# Tuning a minibinder against N-acylglucosamine 2-epimerase

The target is N-acylglucosamine 2-epimerase from Callorhinchus milii, possibly a single domain of it.

Target sequence: CVSHRGFFTCLSQDGSCYDDLKYIWLQGRQVWTYCHLYRNVERFHTPEILNAAIKGGAFLLSHARVSPGSRKCAFVVRRGGAAVKVQRSMFSECFYVLAMDELWRVTGEERYKVRERD

Starting binder: PDKLTKDELEIVLQLLREGVKDFAEFLKDGGDDDDEEIVRAAFAFARDMLAFLGPYVDSDVKRRILREVESEIEELRRQ

Modelled complex:
């Protein structure tokens, strides 16, 4: 397993190299993708794909925003949620919204519903 | 596992293109020190998708898709 931290996505399956750094845009895109596969491809309409999306959503709800009530998201957080980097661009915020919108579409749960002004 | 049908593959390709297009739009809006990270994000997204799809597509199809995505990102970057 690579012990150095840097720009690294966690592409590995469980039991291989893991990454302490979580990129909010990547987490959001992965949730978005799983939700789309779940809705649109019958072979992926499975509890396993849905659960993966929900777990990613829970991480985003708990850790993506830099503070309660803020629309600003971190760019990178540690696995436990501590912010490592925040950028001026809206990159992370856009992927957060895309992920939440998809989660709302597949689950109907209000916790994912993003207010229009957000 | 069974390979994706033509219809399933088209849906997945549409999702991939949508994701790449989103990254390209951020490049058009940015124009600061983060452009390289955004380009890397687009490539990482495409490679993550192809790794997920690996069991469901032939390797020559994967390589072709990756080359097409790389070309699309480079074209948008030049704009």
């Amino acid at each position: 397993c690579v012990s150095h931290r840097g720009f690294f996505t966690c592409l590995s399956q469980d039991g291989s190299c893991y990454d302490d750094l979580k990129y909010i845009w990547l987490q959001g895109r992965q949730v978005w993708t799983y939700c789309h596969l779940y809705r649109n491809v019958e072979r992926f309409h499975t509890p396993e794909i849905l659960n993966a999306a929900i777990k990613g959503g829970a991480f985003l709800l708990s850790h993506a925003r830099v503070s309660p009530g803020s629309r600003k998201c971190a760019f990178v957080v540690r696995r436990g949620g501590a912010a490592v980097k925040v950028q001026r661009s809206m990159f992370s915020e856009c992927f957060y919204v895309l992920a939440m919108d998809e989660l709302w579409r597949v689950t109907g749960e209000e916790r994912y519903k993003v207010r229009e002004r957000d | 596992p069974d390979k994706l049908t033509k219809d399933e593959l088209e849906i997945v390709l549409q999702l991939l293109r949508e994701g790449v297009k989103d990254f390209a739009e951020f490049l058009k809006d940015g124009g600061d020190d983060d452009d390289e990270e955004i380009v890397r994000a687009a490539f990482a997204f495409a490679r993550d998708m192809l790794a997920f799809l690996g069991p469901y597509v032939d390797s020559d199809v994967k390589r072709r898709i990756l080359r097409e995505v790389e070309s699309e990102i480079e074209e948008l970057r030049r704009q």

All structures and binding effects described here are computed predictions, not laboratory measurements.

## The middle of the binder's two helices

Would a variant with D22E and A41V be preferred over the starting design, our first baseline? No, predicted binding is about equal, so the baseline stays. In helix 1, the longer E22 keeps the salt bridge to the target's R29 and reaches its F95. In helix 2, V41 trades the target's W25 and F91 for its Y23. The pose shifts, and gains and losses may cancel.

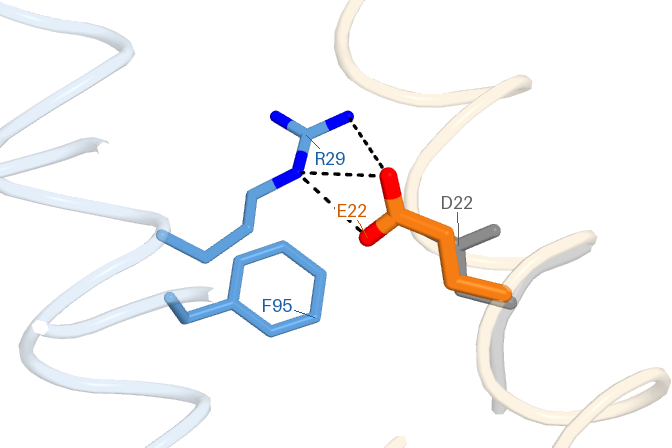
D22E beside the target's R29 and F95, with the old binder laid onto the new pose; in close-ups, old side chains are gray, new ones orange and target residues blue. These views use one predicted model apiece and draw its polar contacts as dashes; a bond that most other predictions lack is treated as absent in the text.

Does the E18M and D48Q variant show enhanced affinity over the baseline? Yes, the model predicts so, and it becomes the baseline. Binder E18 only grazed the target's W32, whereas methionine lies against it, as suits a flexible, nonpolar side chain beside an aromatic ring. Likewise, the longer, neutral Q48 settles against the target's L26 and Q30, which aspartate hardly reached. Either change could account for the gain.

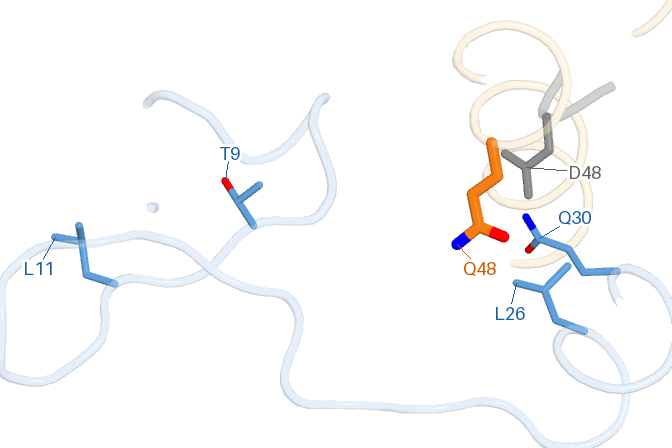
D48Q with the target's T9, L11, L26 and Q30.

Is the interaction likely to be reinforced by L15V and F45D? No, it is likely undermined, and both are discarded. The shorter V15 touches the target's W32, T33 and H36 but loses its L37. Binder D45 forms a salt bridge with the target's R29, where phenylalanine had rested, while binder D22 loses its own as the pose shifts. The new charge may merely displace an existing pairing.

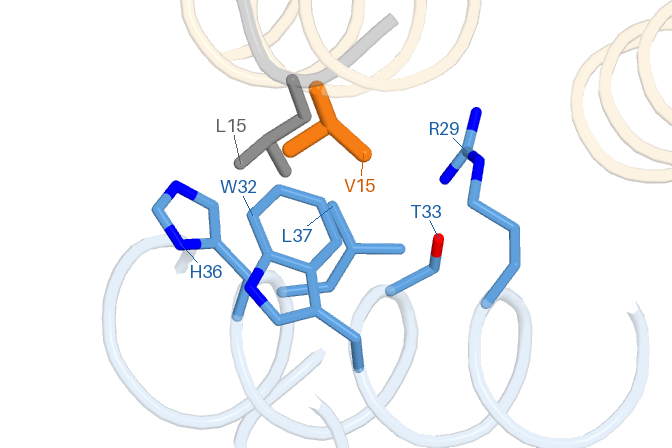
L15V among the target's R29, W32, T33, H36 and L37.

## The binder's N-terminal loop

Would L4R with D22E hurt how the binder sticks? Yes, it is predicted to hurt badly, and the baseline stands. Binder L4 lay against the target's R43 and F44, and D22 paired with its R29, but the variant cannot be placed reliably. Since D22E was tolerated earlier, suspicion falls on L4R, which would bring a positive charge near the target's arginine.

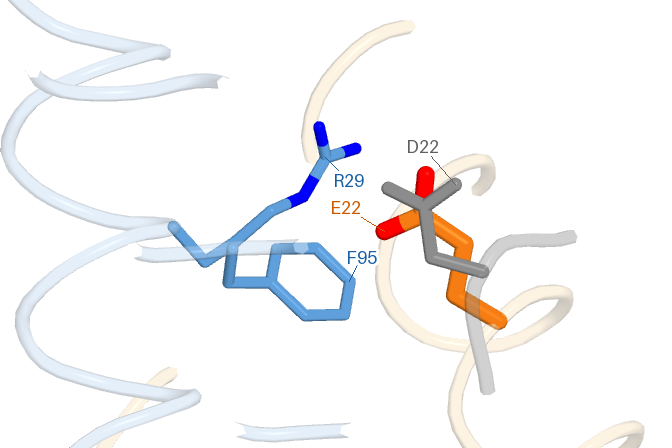
D22E with the target's R29 and F95.

With D2E and L4Y, does binding drop? Yes, predicted binding drops steeply, and neither change is kept. Binder D2 had hydrogen-bonded to the target's R43 through the backbone, something glutamate could also do in principle. The bulkier tyrosine replacing L4 is therefore the likelier culprit, though the pose is again too uncertain to show why.

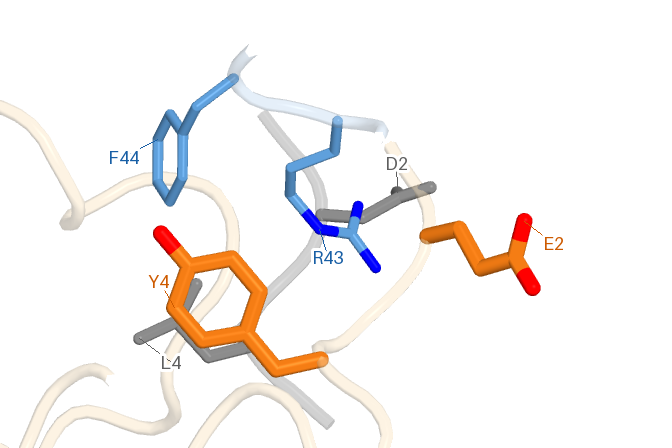
L4Y and D2E near the target's R43 and F44.

## Around the target's T33 and R29

Would the A42L and M49L variant be preferred over the baseline? Yes, it is predicted to bind better, and both changes carry forward. In helix 2, A42 merely brushed the target's W25, while leucine reaches its L26. Binder L49 retains methionine's contact with the target's T33. The pose shifts, bringing binder L15 onto that threonine and binder E25 onto the target's F91, so the benefit may lie in the overall seating.

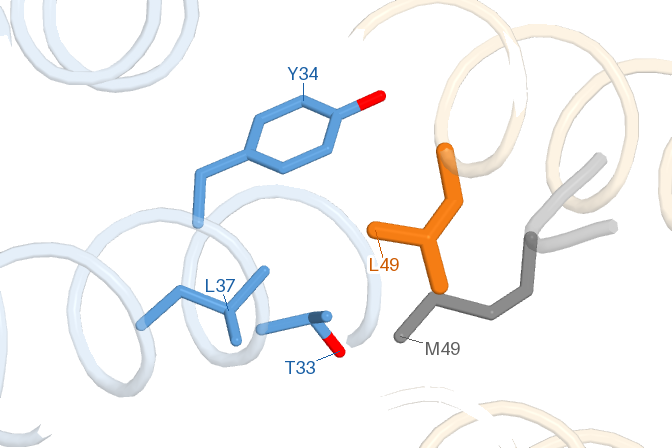
M49L with the target's T33, Y34 and L37.

Do L15F and L42F enhance affinity? No, predicted affinity is diminished, so both leucines stay. Binder F15 meets the same target residues as before, W32, T33, H36 and L37, and F42 still meets the target's L26. Elsewhere, binder D29 loses its hydrogen bond to the target's S89. The rigid rings may fit less comfortably, though the contacts do not settle this.

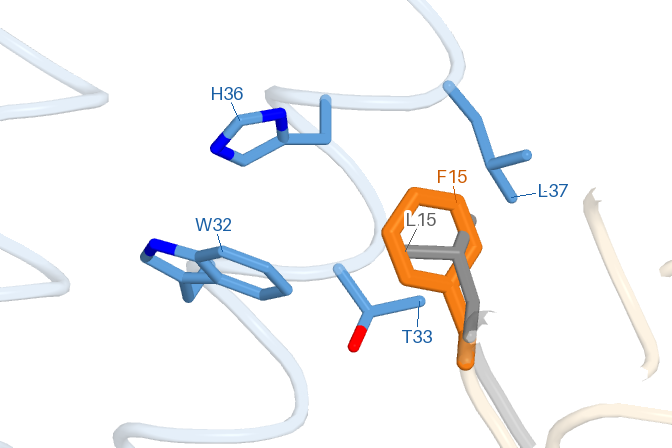
L15F among the target's W32, T33, H36 and L37.

Are D22Y and R40M likely to reinforce the interaction? No, they are predicted to undermine it severely and are dropped. Binder Y22 lies against the target's W32, F95 and L98 but gives up the salt bridge to its R29, and the pose shifts. Binder position 40, previously without a steady partner, only skims the target's Y18. Given that glutamate was tolerated at 22, losing the negative charge is a plausible cause.

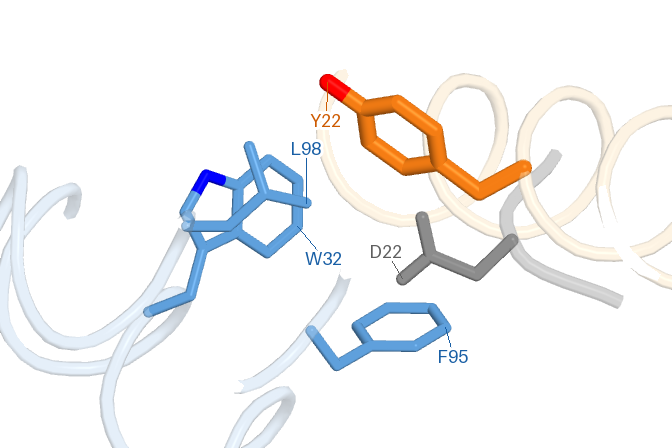
D22Y with the target's W32, F95 and L98, the old binder laid onto the new pose.

## The flanks of the interface

Would E25R and F52R hurt binding? Yes, they are predicted to, and the baseline is unchanged. Binder R25 touches the target's F91, as glutamate did. In helix 2, R52 stays against the target's Y34 and I49, adding a hydrogen bond to Y34 and a salt bridge to its E48. These bonds may not repay the cost of partly burying a charge, and binder D29 again loses its bond to the target's S89.

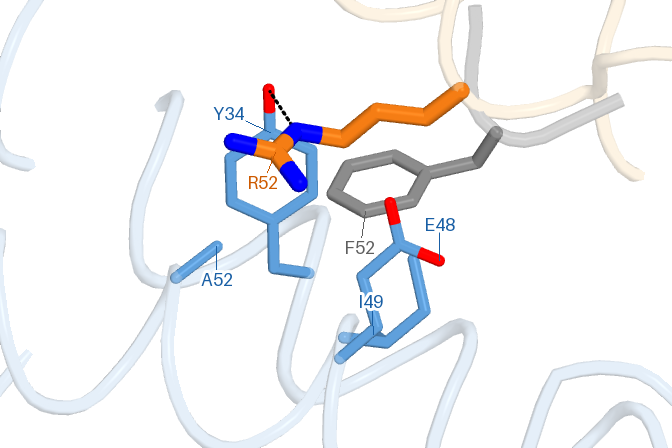
F52R with the target's Y34, E48, I49 and A52.

Does binding fall with I11S and F52Y? No, it holds steady in the prediction, and the baseline is retained. The small, polar S11 nearly loses isoleucine's contact with the target's V41. Binder Y52 keeps the target's Y34 and I49 but leaves its E48. Both sites seem tolerant, unless the effects offset each other.

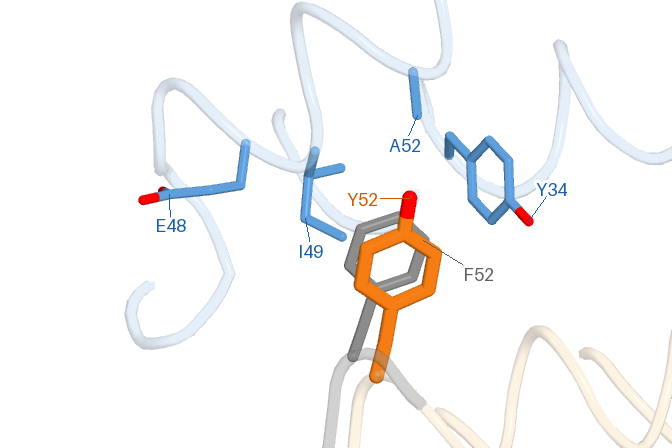
F52Y with the target's Y34, E48, I49 and A52.

Would F26Y alone be preferred over the baseline? No, neither is predicted to bind better, so phenylalanine stays. This helix 1 ring still rests on the target's F75 and F91, although it loses the target's W25. The added hydroxyl appears to be accommodated without contributing anything.

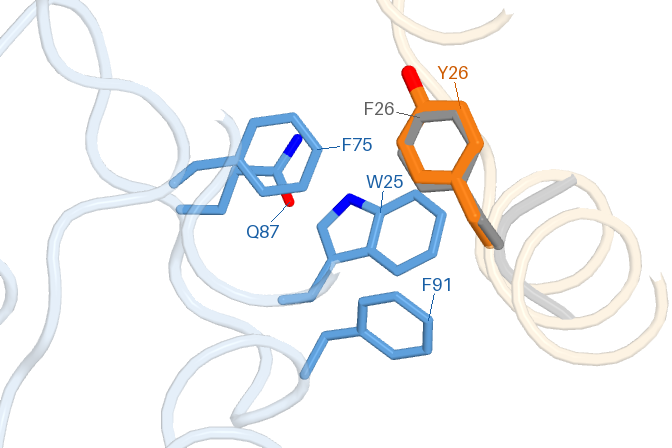
F26Y among the target's W25, F75, Q87 and F91.

Does the M18L and R40W variant show enhanced affinity? No, it is computed to be weaker and is set aside. Binder L18 keeps the target's W32 but misses its R29, which the longer methionine reaches in this baseline. Binder R40 had no steady partner, and tryptophan only grazes the target's L11, so its large nonpolar surface probably earns little.

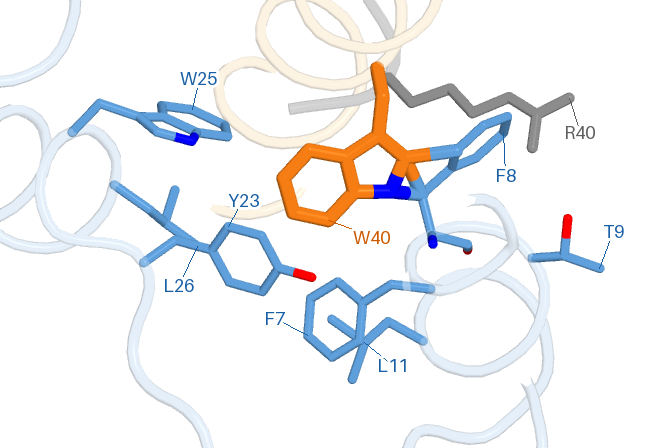
R40W near the target's F7, F8, T9, L11, Y23, W25 and L26, with the old binder laid onto the new pose.

## Near the target's F44, W25 and Y34

Is the interaction likely to be reinforced by L53A? Yes, it likely is, and this variant becomes the baseline. Leucine and alanine at this helix 2 position both touch the target's F44, so the contacts do not explain the gain. The smaller side chain may relieve crowding.

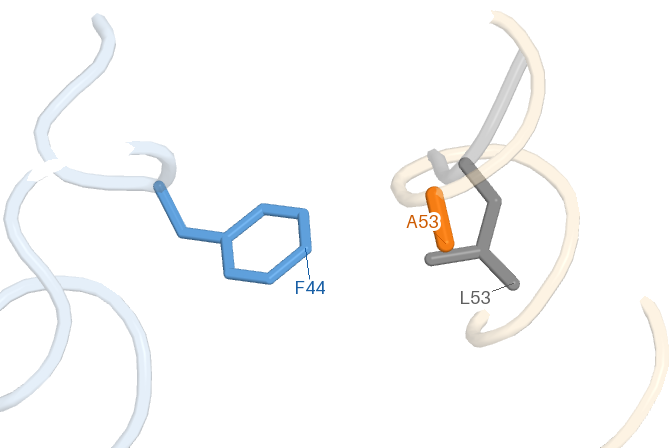
L53A beside the target's F44.

Would L4W with E36W hurt how the binder sticks? Yes, a large loss is predicted, and both are rejected. Binder W4 still touches the target's R43 and F44, but binder Y56 loses both, suggesting that the big ring crowds it out. Binder W36 reaches the target's F7, where glutamate had no steady contact, without rescuing the variant.

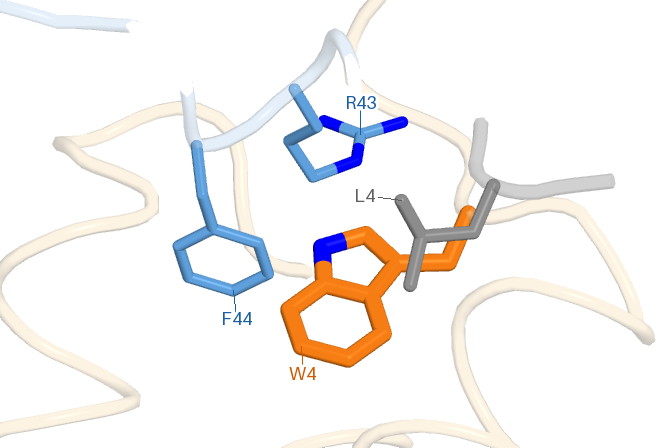
L4W with the target's R43 and F44.

What about F23A: does binding drop? Yes, sharply in the model, so F23 remains. In this baseline the helix 1 residue only brushes the target's W25, as does alanine. Yet binder F26 loses the target's W25 and binder F45 loses its Y34. The ring probably braces other side chains, a reminder that a residue can matter with little direct contact.

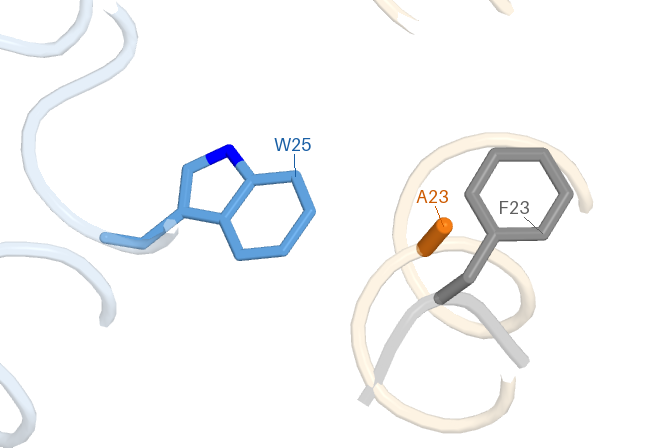
F23A beside the target's W25.

Would the R47Q and F52L variant be preferred over the baseline? Yes, it is predicted to bind better, and both changes are kept. Binder position 47 has no steady target contact either way. The smaller L52 holds the target's Y34 and I49 while leaving its E48. Elsewhere, binder D32 gains a hydrogen bond to the target's Q87, and binder F45 moves from the target's Y34 to its R29. Leucine may let the helix settle better, but the two changes cannot be separated.

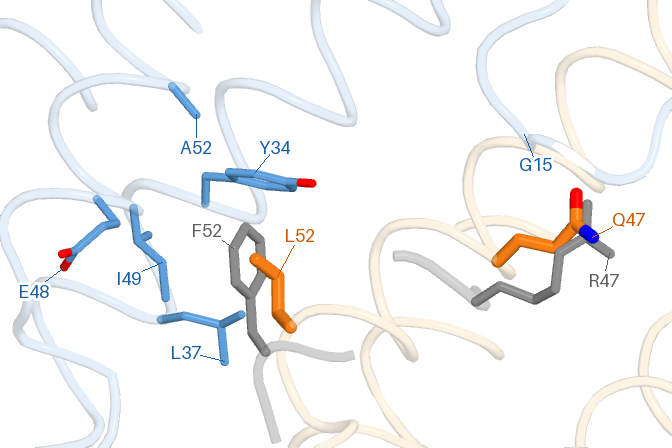
F52L and R47Q, with the target's G15, Y34, L37, E48, I49 and A52.

## The interface as a whole

The best design carries E18M, A42L, R47Q, D48Q, M49L, F52L and L53A. It is predicted to bind far better than the start, with a confidently modelled interface.

Final binder: PDKLTKDELEIVLQLLRMGVKDFAEFLKDGGDDDDEEIVRALFAFAQQLLALAGPYVDSDVKRRILREVESEIEELRRQ

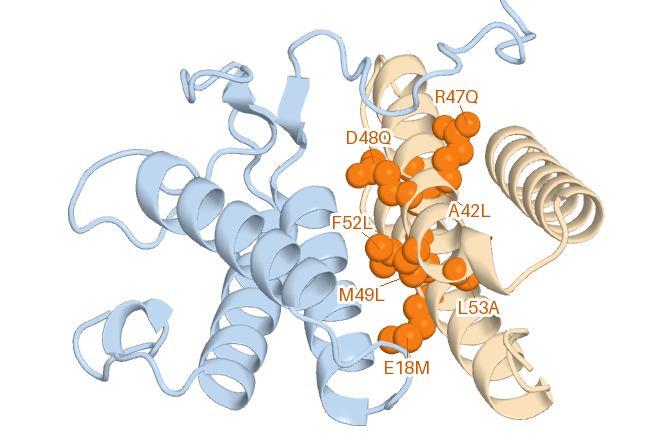
The final complex, with the target pale blue, the binder pale orange and side chains that differ from the start as orange spheres.

The predictions favor moderately sized nonpolar side chains along the target's helical face: binder L15 against the target's W32, T33 and L37, M18 against its R29 and W32, L49 against its T33, and L52 against its Y34 and I49. They also favor leucine at binder position 42 and alanine at 53. Aromatic rings suit binder positions 23 and 26, near the target's W25, F75 and F91, and position 45, over its R29.

Polar contacts complete the modelled fit: an acid at binder position 22 for the target's R29, binder Q48 for its Q30, binder D29 for its S89, and binder D32 for its K85 and Q87. The binder's N-terminal backbone and E8 hold the target's R43, with L4 alongside.

The predictions argue most directly against trimming binder F23 to alanine. Paired changes also caution against bulky or positive replacements for binder L4, resizing L15, removing the charge at 22, adding charge at 45 or 52, and placing large hydrophobic residues at 36 or 40.